# Mutating an antibody Fv against an ArnR1-like protein

The target was an archaeal ArnR1-like winged helix-turn-helix domain-containing protein.

Target sequence: MDIYSEILEALKRRGPTKITRVSYAVGLPVDRIKRFLTDLSSFGLVRILTGEDTSYSITHRGIEFLEAYWKLAGFLKFIGEKTTLERDSGEL

Starting Fv, numbered sequentially along each chain: VH: QVQLQQSGPRLVRPSQTLSLTCAISGDSVTSSYAFWNWIRQSPSRGLEWLGYTAYMNKWYNDYAVSVKSRITVNPDTSRNQFTLQLNSVTPEDTALYYCARNYDDDALDYWGQGTLVTVSS VL: QSALTQPASVSGSPGQSITISCTGTSSDIGLGNFLSWYQQHPDKAPKVLLYYVSSRASGVSSRFSGSKSGNTASLTISGLQAEDQADYHCSSDGGTAKWVFGGGTKLTVL

A model of the two together, with the target as the first chain:
């Protein structure tokens, strides 16, 4: 959950982005980022642009997902609960 | 309120370039998340996607493998339109041509009226 | 050779329900959600009915519904009416904005 949101936030901020830029922005290896991007594409939250070079673009549904995610995270932080919405440092 | 109006010739000779224009009203060719597509329809092949142009942080283009070597889709921001150029046409390119928009992860929601293009001597 | 396989024709009587299938690959249908359905009357451009597998476009009757299972998507039209007589196309872009279409299905209302 937190990794998906970090990837989507990076794509929202930068516009369409190559996987190495996403890897740098999130701080995870390309192989792991690729798996998350595949999931996000299957969820309809990311579009893959395959012209000359492969880039990843957030969809308008991805924007809506981020808005809902941050609303929930803000609510949970306000009531003092630790949640899975905080960034995990672990491996998948 | 988005409307797509097509224009261009209906007859093109073999080996020449097919050029069609799609004028946009109610939206902008540079609108975020919009993809501006060309699609054609023939009895033998049905609906066939040809290519798009889209503006995000720069212009992006992609094309169907079947026409990739002969096709260009270009925006014209000053006239708020986009064009199809298909080079080296043969009678197999005879079809009803449509322009259409999709809004990133949505379907092709607005279509032009269609232009029947015949390729023959 | 269409990338997505649809039956060439289906028929039904007014008031009945019919289902049109659309079969493709895991990358076109099974794993993605960029699947849409279009209705096309003679001499008119296609009109979107459903997108995102099952979401109805604005103004589309609830008689039209969509689903998928595995690599097969389905359009169901309930309460069949004479005005439903048209060609129906499925389409997918596999998340890449490179659309592929089915061969189309002619629906005849008897």
């Amino acid at each position: 959950m937190d990794i998906y949101s970090e990837i989507l936030e990076a794509l929202k901020r930068r516009g369409p982005t190559k996987i190495t830029r996403v890897s740098y922005a999130v701080g995870l290896p390309v192989d792991r980022i690729k798996r998350f991007l595949t999931d996000l594409s299957s969820f309809g939250l990311v579009r893959i642009l395959t012209g000359e070079d492969t880039s990843y673009s957030i969809t308008h549904r991805g924007i809506e997902f981020l808005e809902a995610y941050w609303k929930l995270a803000g609510f949970l932080k306000f009531i003092g609960e630790k949640t899975t919405l905080e960034r995990d440092s672990g491996e998948l | 309120q988005v409307q797509l109006q097509q224009s261009g010739p209906r007859l093109v000779r073999p080996s020449q370039t097919l050029s069609l224009t799609c004028a946009i009203s109610g939206d902008s060719v540079t609108s975020s998340y919009a993809f501006w597509n060309w699609i054609r329809q023939s009895p033998s092949r049905g609906l066939e996607w040809l290519g798009y142009t889209a503006y995000m942080n720069k212009w992006y283009n992609d094309y169907a493998v079947s026409v990739k070597s002969r096709i260009t889709v270009n925006p014209d921001t000053s006239r708020n339109q986009f064009t199809l150029q298909l080079n080296s046409v043969t009678p197999e390119d005879t079809a009803l041509y449509y322009c259409a928009r999709n809004y990133d992860d949505d379907a092709l929601d607005y279509w032009g009226q269609g232009t029947l293009v015949t390729v023959s001597s | 050779q269409s990338a997505l396989t649809q039956p060439a024709s289906v028929s039904g009587s007014p008031g009945q329900s019919i289902t049109i299938s659309c079969t493709g690959t895991s990358s076109d249908i099974g794993l993605g959600n960029f699947l849409s359905w279009y209705q096309q009357h003679p001499d008119k451009a296609p009109k979107v009915l459903l997108y995102y597998v099952s979401s109805r476009a604005s103004g589309v009757s609830s008689r039209f519904s969509g689903s998928k299972s595995g690599n097969t998507a389905s359009l169901t039209i309930s309460g069949l009416q004479a005005e439903d007589q048209a060609d129906y196309h499925c389409s997918s872009d596999g998340g890449t904005a490179k659309w592929v279409f089915g061969g189309g299905t002619k629906l005849t209302v008897l």

All structures and binding outcomes here were computed, and none was measured.

## Design 1: VH D105L

With VH D105L, predicted binding improved over the starting Fv. In CDR-H3, Asp105 had packed against target Thr59 and Arg61, forming a salt bridge with the latter. Leucine instead lay against target Gly44, Arg47 and Thr59. VH Tyr33 also reached that threonine, while VL Asn33 and Phe34 lost contacts.

A neutral side chain may fit better between the acidic VH Asp104 and Asp106. This design became the reference, the basis for further mutations.

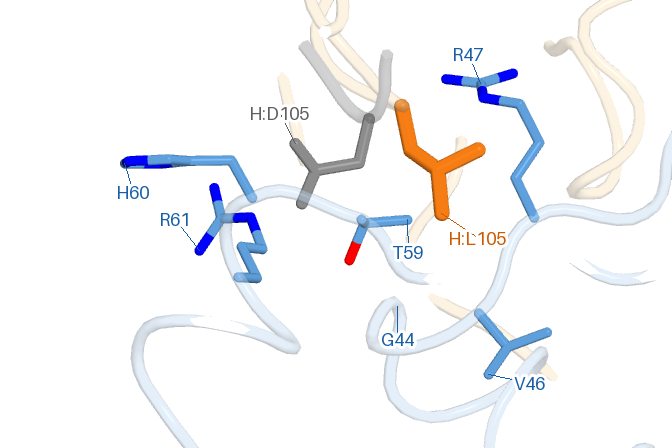
VH D105L, with the old side chain gray, the new one orange, and target Gly44, Arg47, Thr59, Arg61 and their neighbors blue. In every panel, a dashed line is a polar contact in that particular model; the text follows the consensus of the predictions, so the two can differ.

## Design 2: VL K98S

As a variant of the reference, VL K98S was a weaker predicted binder. Lys98 in CDR-L3 had only grazed target Thr50, and serine made no lasting contact. So small a loss did not readily explain the decline.

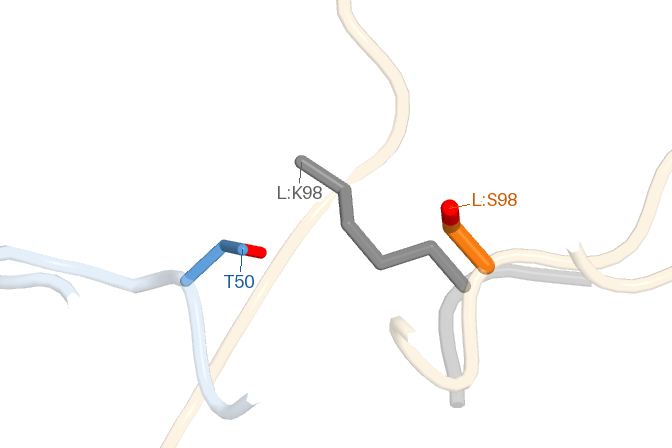
VL K98S beside target Thr50.

## Design 3: VH Y60W

VH Y60W was expected to leave the Fv binding about as tightly. Tryptophan preserved the CDR-H2 tyrosine's packing against target Pro16 and Leu49 and extended it to Ser55. Either ring apparently covered this nonpolar patch adequately, and tyrosine stayed.

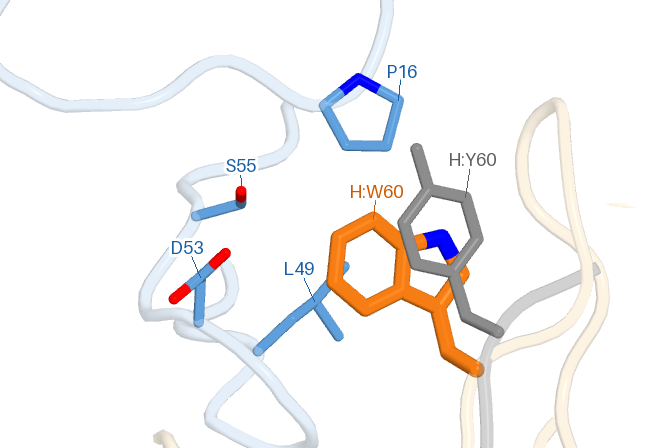
VH Y60W with target Pro16, Leu49, Asp53 and Ser55.

## Design 4: VL F34N

Modelled binding suffered with VL F34N. Phe34 in CDR-L1 had rested against target Ser41, whereas asparagine held no stable contact. The smaller, polar side chain probably could not fill the space left by the ring.

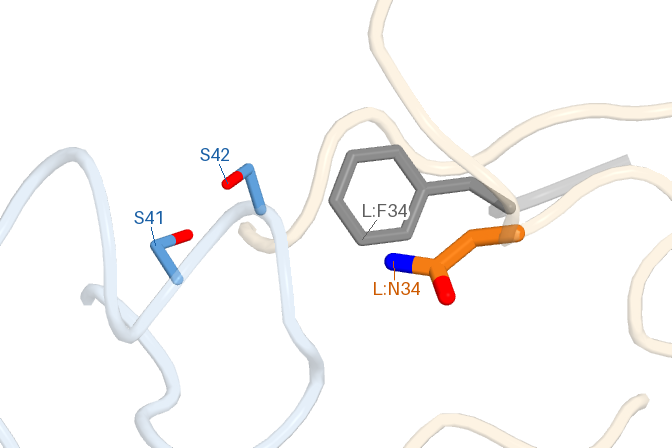
VL F34N near target Ser41 and Ser42.

## Design 5: VH L105N

The VH L105N variant was predicted to be about as effective as the reference. Leucine's packing against target Gly44, Arg47 and Thr59 gave way to glancing contacts, while VH Asp104 gained a hydrogen bond to the backbone of target Arg61. Since a polar amide served as well, the earlier gain may have come more from removing a charge than from adding hydrophobic surface. Leucine was retained.

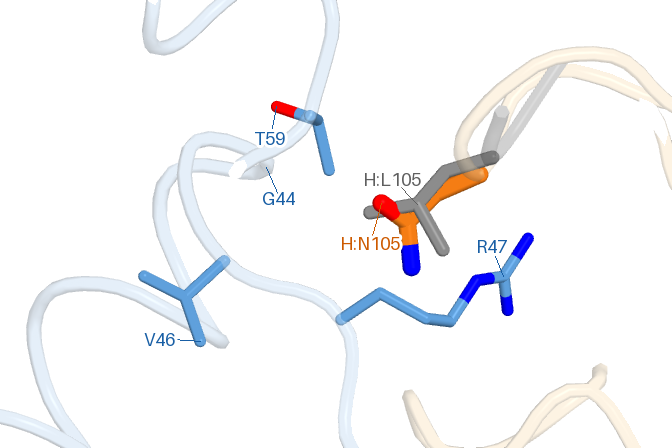
VH L105N with target Gly44, Val46, Arg47 and Thr59.

## Design 6: VH Y33Q

VH Y33Q was expected to loosen binding. In CDR-H1, Tyr33 had lain against target Thr59 and His60, and glutamine kept only the histidine contact. A flexible, polar amide may cover this surface less well than a more hydrophobic group.

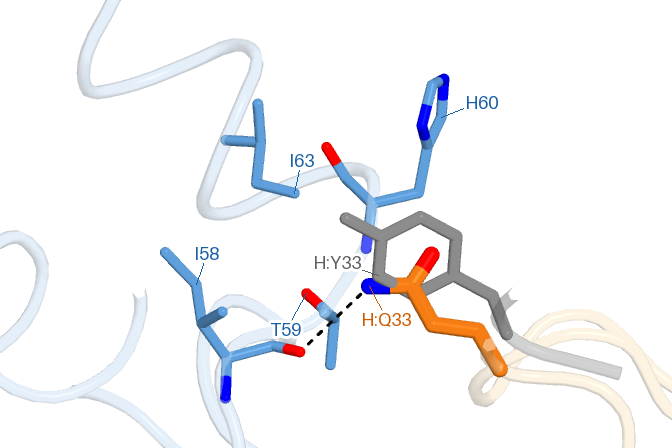
VH Y33Q facing target Ile58, Thr59, His60 and Ile63.

## Design 7: VL N33M

With VL N33M, computed binding declined. Asn33 in CDR-L1 had brushed target Ser42, and methionine added only a faint touch on Phe43. Elsewhere, VH Asp104 stopped packing against target His60, so the cost may have been indirect.

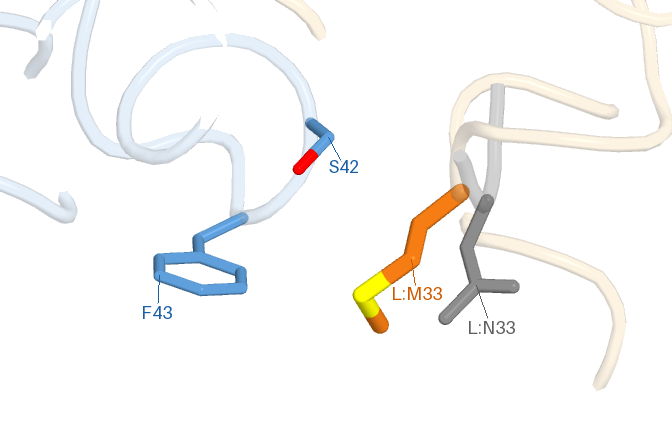
VL N33M beside target Ser42 and Phe43.

## Design 8: VL L31R

Compared with the reference, VL L31R was a stronger predicted binder. Leu31 in CDR-L1 had scarcely reached target Ser42. Arginine hydrogen-bonded to target Ser41 and Ser42, and its backbone made another bond to Ser42, although VH Tyr103 lost its packing against target His60.

A long hydrogen-bond donor plausibly suits these helical serines, whose hydroxyl groups a leucine side chain cannot satisfy. This design, which also carried VH D105L, became the reference.

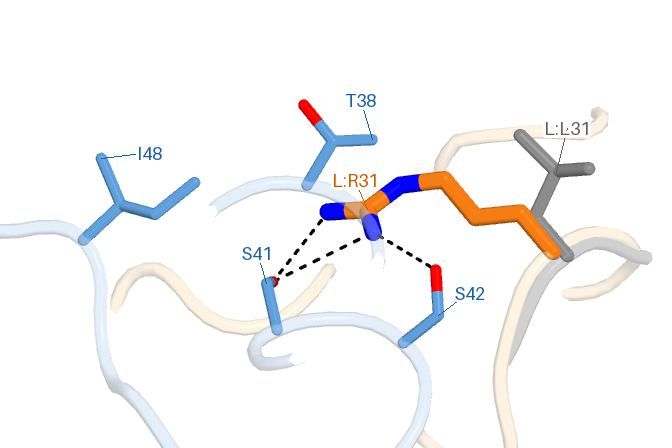
VL L31R with target Thr38, Ser41, Ser42 and Ile48.

## Design 9: VL T96N

In the model, VL T96N left the Fv binding less tightly. Thr96 in CDR-L3 had skimmed target Ile48, and asparagine touched Ile48 and Thr50 just as lightly. The likelier cause lay in the neighboring loop, where VL Arg31 lost its hydrogen bonds to the target serines.

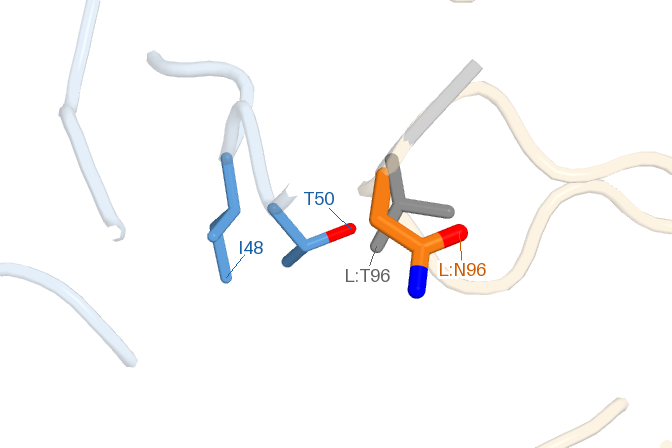
VL T96N near target Ile48 and Thr50.

## Design 10: VH Y103L

Predicted binding worsened with VH Y103L. Both residues made only marginal contact from CDR-H3 to target His60. VH Asp104 and Asp106 gained hydrogen bonds to that histidine, but VH Met56, Asp62 and Leu105 lost interactions with target Leu49, Gly51 and Thr59, respectively. The tyrosine may have helped position the surrounding loops.

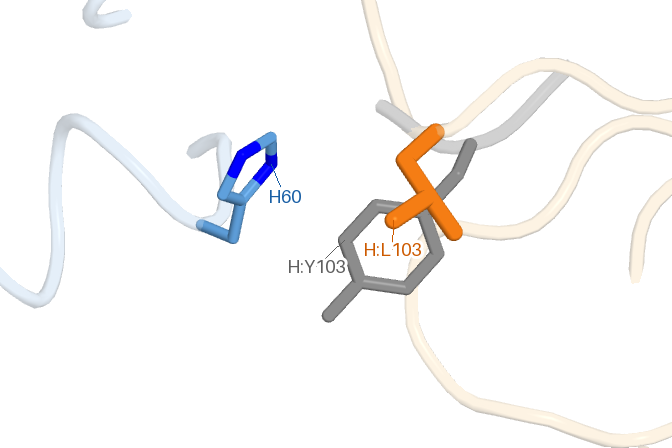
VH Y103L beside target His60.

## Design 11: VL D93P

The VL D93P variant was computed to be a weaker binder. Asp93 in CDR-L3 had formed a salt bridge with target Arg47, which proline no longer engaged, and VL Arg31 lost some of its hydrogen bonding. Removing the countercharge probably hurt, and proline's rigid backbone may also have distorted the loop.

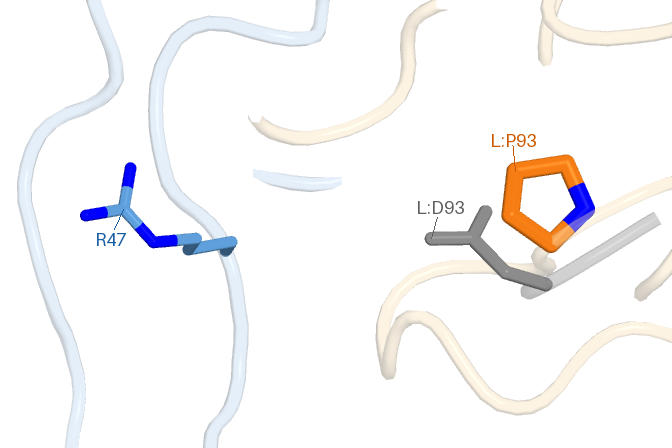
VL D93P facing target Arg47.

## Design 12: VH Y33W

VH Y33W left expected binding about as tight as before. Tryptophan maintained tyrosine's contacts with target Thr59 and His60 and spread onto Ile58 and Ile63. The broader coverage brought no evident benefit, so the reference kept tyrosine.

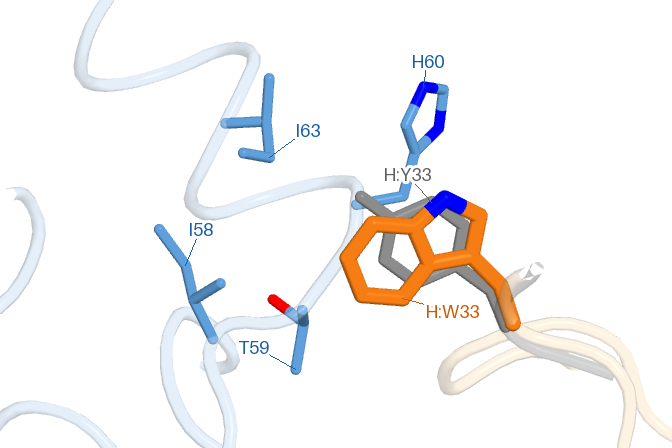
VH Y33W with target Ile58, Thr59, His60 and Ile63.

## Design 13: VH Y52L

With VH Y52L, modelled binding suffered. This CDR-H2 tyrosine had lightly touched target Leu49, and leucine made no persistent contact. VH Tyr60 traded target Pro16 for Thr50 and Gly51, while VH Asp62 and VL Arg31 lost hydrogen bonds. The ring at VH position 52 may therefore have served as a support for its neighbors.

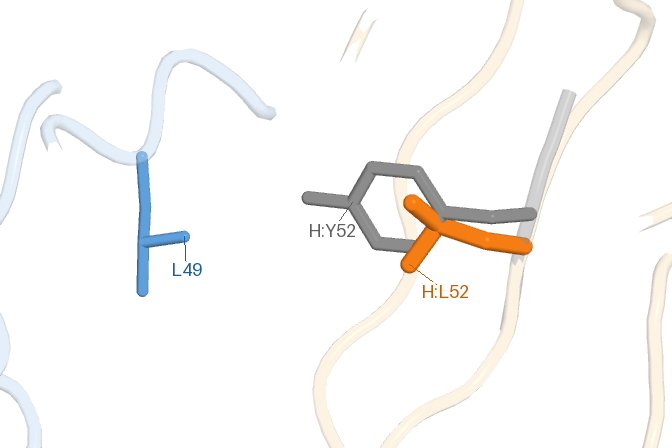
VH Y52L near target Leu49.

## Design 14: VH D104G

Relative to the reference, VH D104G was a poorer predicted binder. Asp104 had held target Arg47 through a salt bridge and a backbone hydrogen bond. It had also packed against target Thr59 and His60 and bonded to the backbone of His60 and Arg61. Glycine merely grazed target His60, and the Fv shifted on the target, suggesting that the aspartate had anchored CDR-H3.

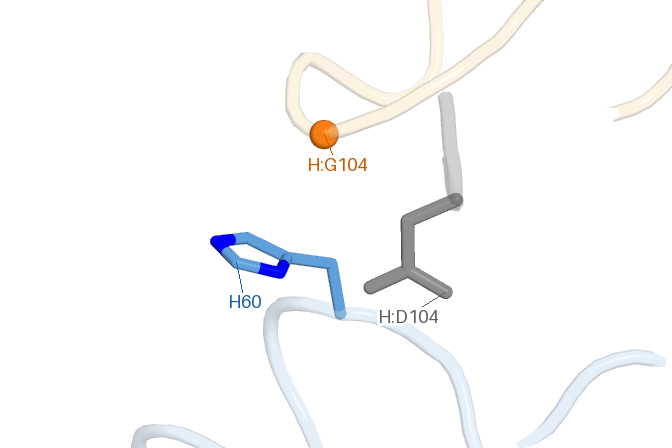
VH D104G near target His60, with the previous binder superimposed on the new pose.

## Design 15: VH N57F

VH N57F was expected to leave binding much the same. Asn57 in CDR-H2 had hydrogen-bonded to the backbone of target Arg14, whereas phenylalanine leaned on target Gly15. VL Tyr52 also lost a hydrogen bond to target Arg61. The new packing may have offset these losses, and the mutation was not kept.

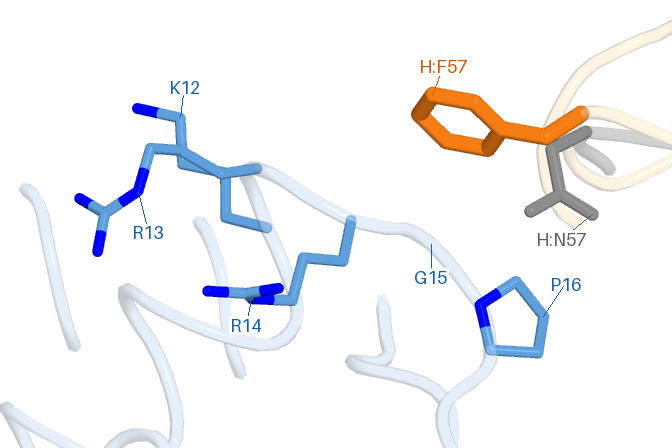
VH N57F alongside target Lys12 through Pro16.

## Design 16: VH A107G

With VH A107G, predicted binding improved. Neither residue at this CDR-H3 position made sustained contact with the target, but the surroundings rearranged. VH Asn102 gained a hydrogen bond to target Arg47, and VH Leu105 exchanged target Arg47 and Thr59 for Arg61. VL Tyr52 switched its hydrogen bond from target Arg61 to the backbone of Phe43.

Glycine's small size and backbone freedom may have let the loop settle more favorably. This design became the reference.

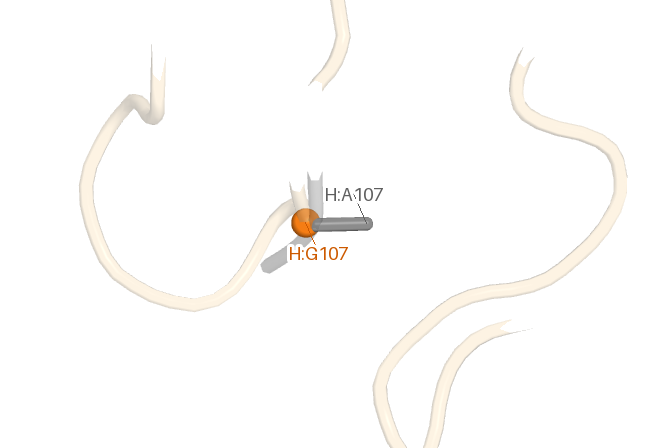
VH A107G, with no target residue close enough to be shown.

## Design 17: VH Y33L

As a variant of the new reference, VH Y33L was a comparable predicted binder. Leucine kept tyrosine's contact with target His60 but not Thr59, which VH Leu105 picked up amid other gains and losses. Glutamine had lost the same contact in an earlier background and fared worse, so hydrophobic character may matter more here than reaching the threonine. Tyrosine remained.

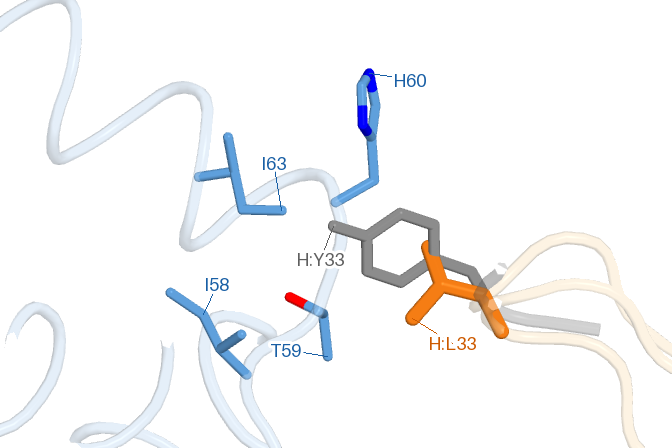
VH Y33L facing target Ile58, Thr59, His60 and Ile63.

## The final design: VH D105L/A107G with VL L31R

The best design combined VH D105L/A107G with VL L31R. It was predicted to bind far better than the starting Fv, and its interface was modelled with confidence.

Final sequence: VH: QVQLQQSGPRLVRPSQTLSLTCAISGDSVTSSYAFWNWIRQSPSRGLEWLGYTAYMNKWYNDYAVSVKSRITVNPDTSRNQFTLQLNSVTPEDTALYYCARNYDLDGLDYWGQGTLVTVSS VL: QSALTQPASVSGSPGQSITISCTGTSSDIGRGNFLSWYQQHPDKAPKVLLYYVSSRASGVSSRFSGSKSGNTASLTISGLQAEDQADYHCSSDGGTAKWVFGGGTKLTVL

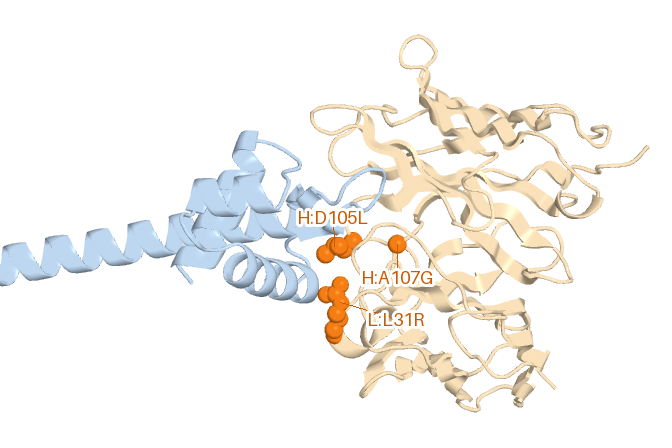
The final complex, with the target pale blue, the Fv pale orange and the mutated side chains as orange spheres.

## What this target wants from a binder

The predictions favored acidic anchors at VH Asp104 and VL Asp93, directed toward target Arg47. Nearby, they preferred a neutral residue at VH position 105, leucine or asparagine, and glycine at VH position 107. Target Ser41 and Ser42 were better served by a long hydrogen-bond donor, VL Arg31, than by leucine.

Hydrophobic side chains supplied much of the remaining interface. VH Phe35, Met56 and Tyr60 together covered target Pro16 and Leu49, and VL Phe34 lay against target Ser41. VH position 33 accepted tyrosine, tryptophan or leucine against target His60.

The predictions argued against removing the acidic anchors or placing polar amides at VH position 33 or VL position 34, and enlarging tyrosines to tryptophan gained nothing. Light contact was no assurance that a residue could be replaced: the mutations tried at VH Tyr52 and Tyr103 and at VL Asn33, Thr96 and Lys98 all weakened predicted binding.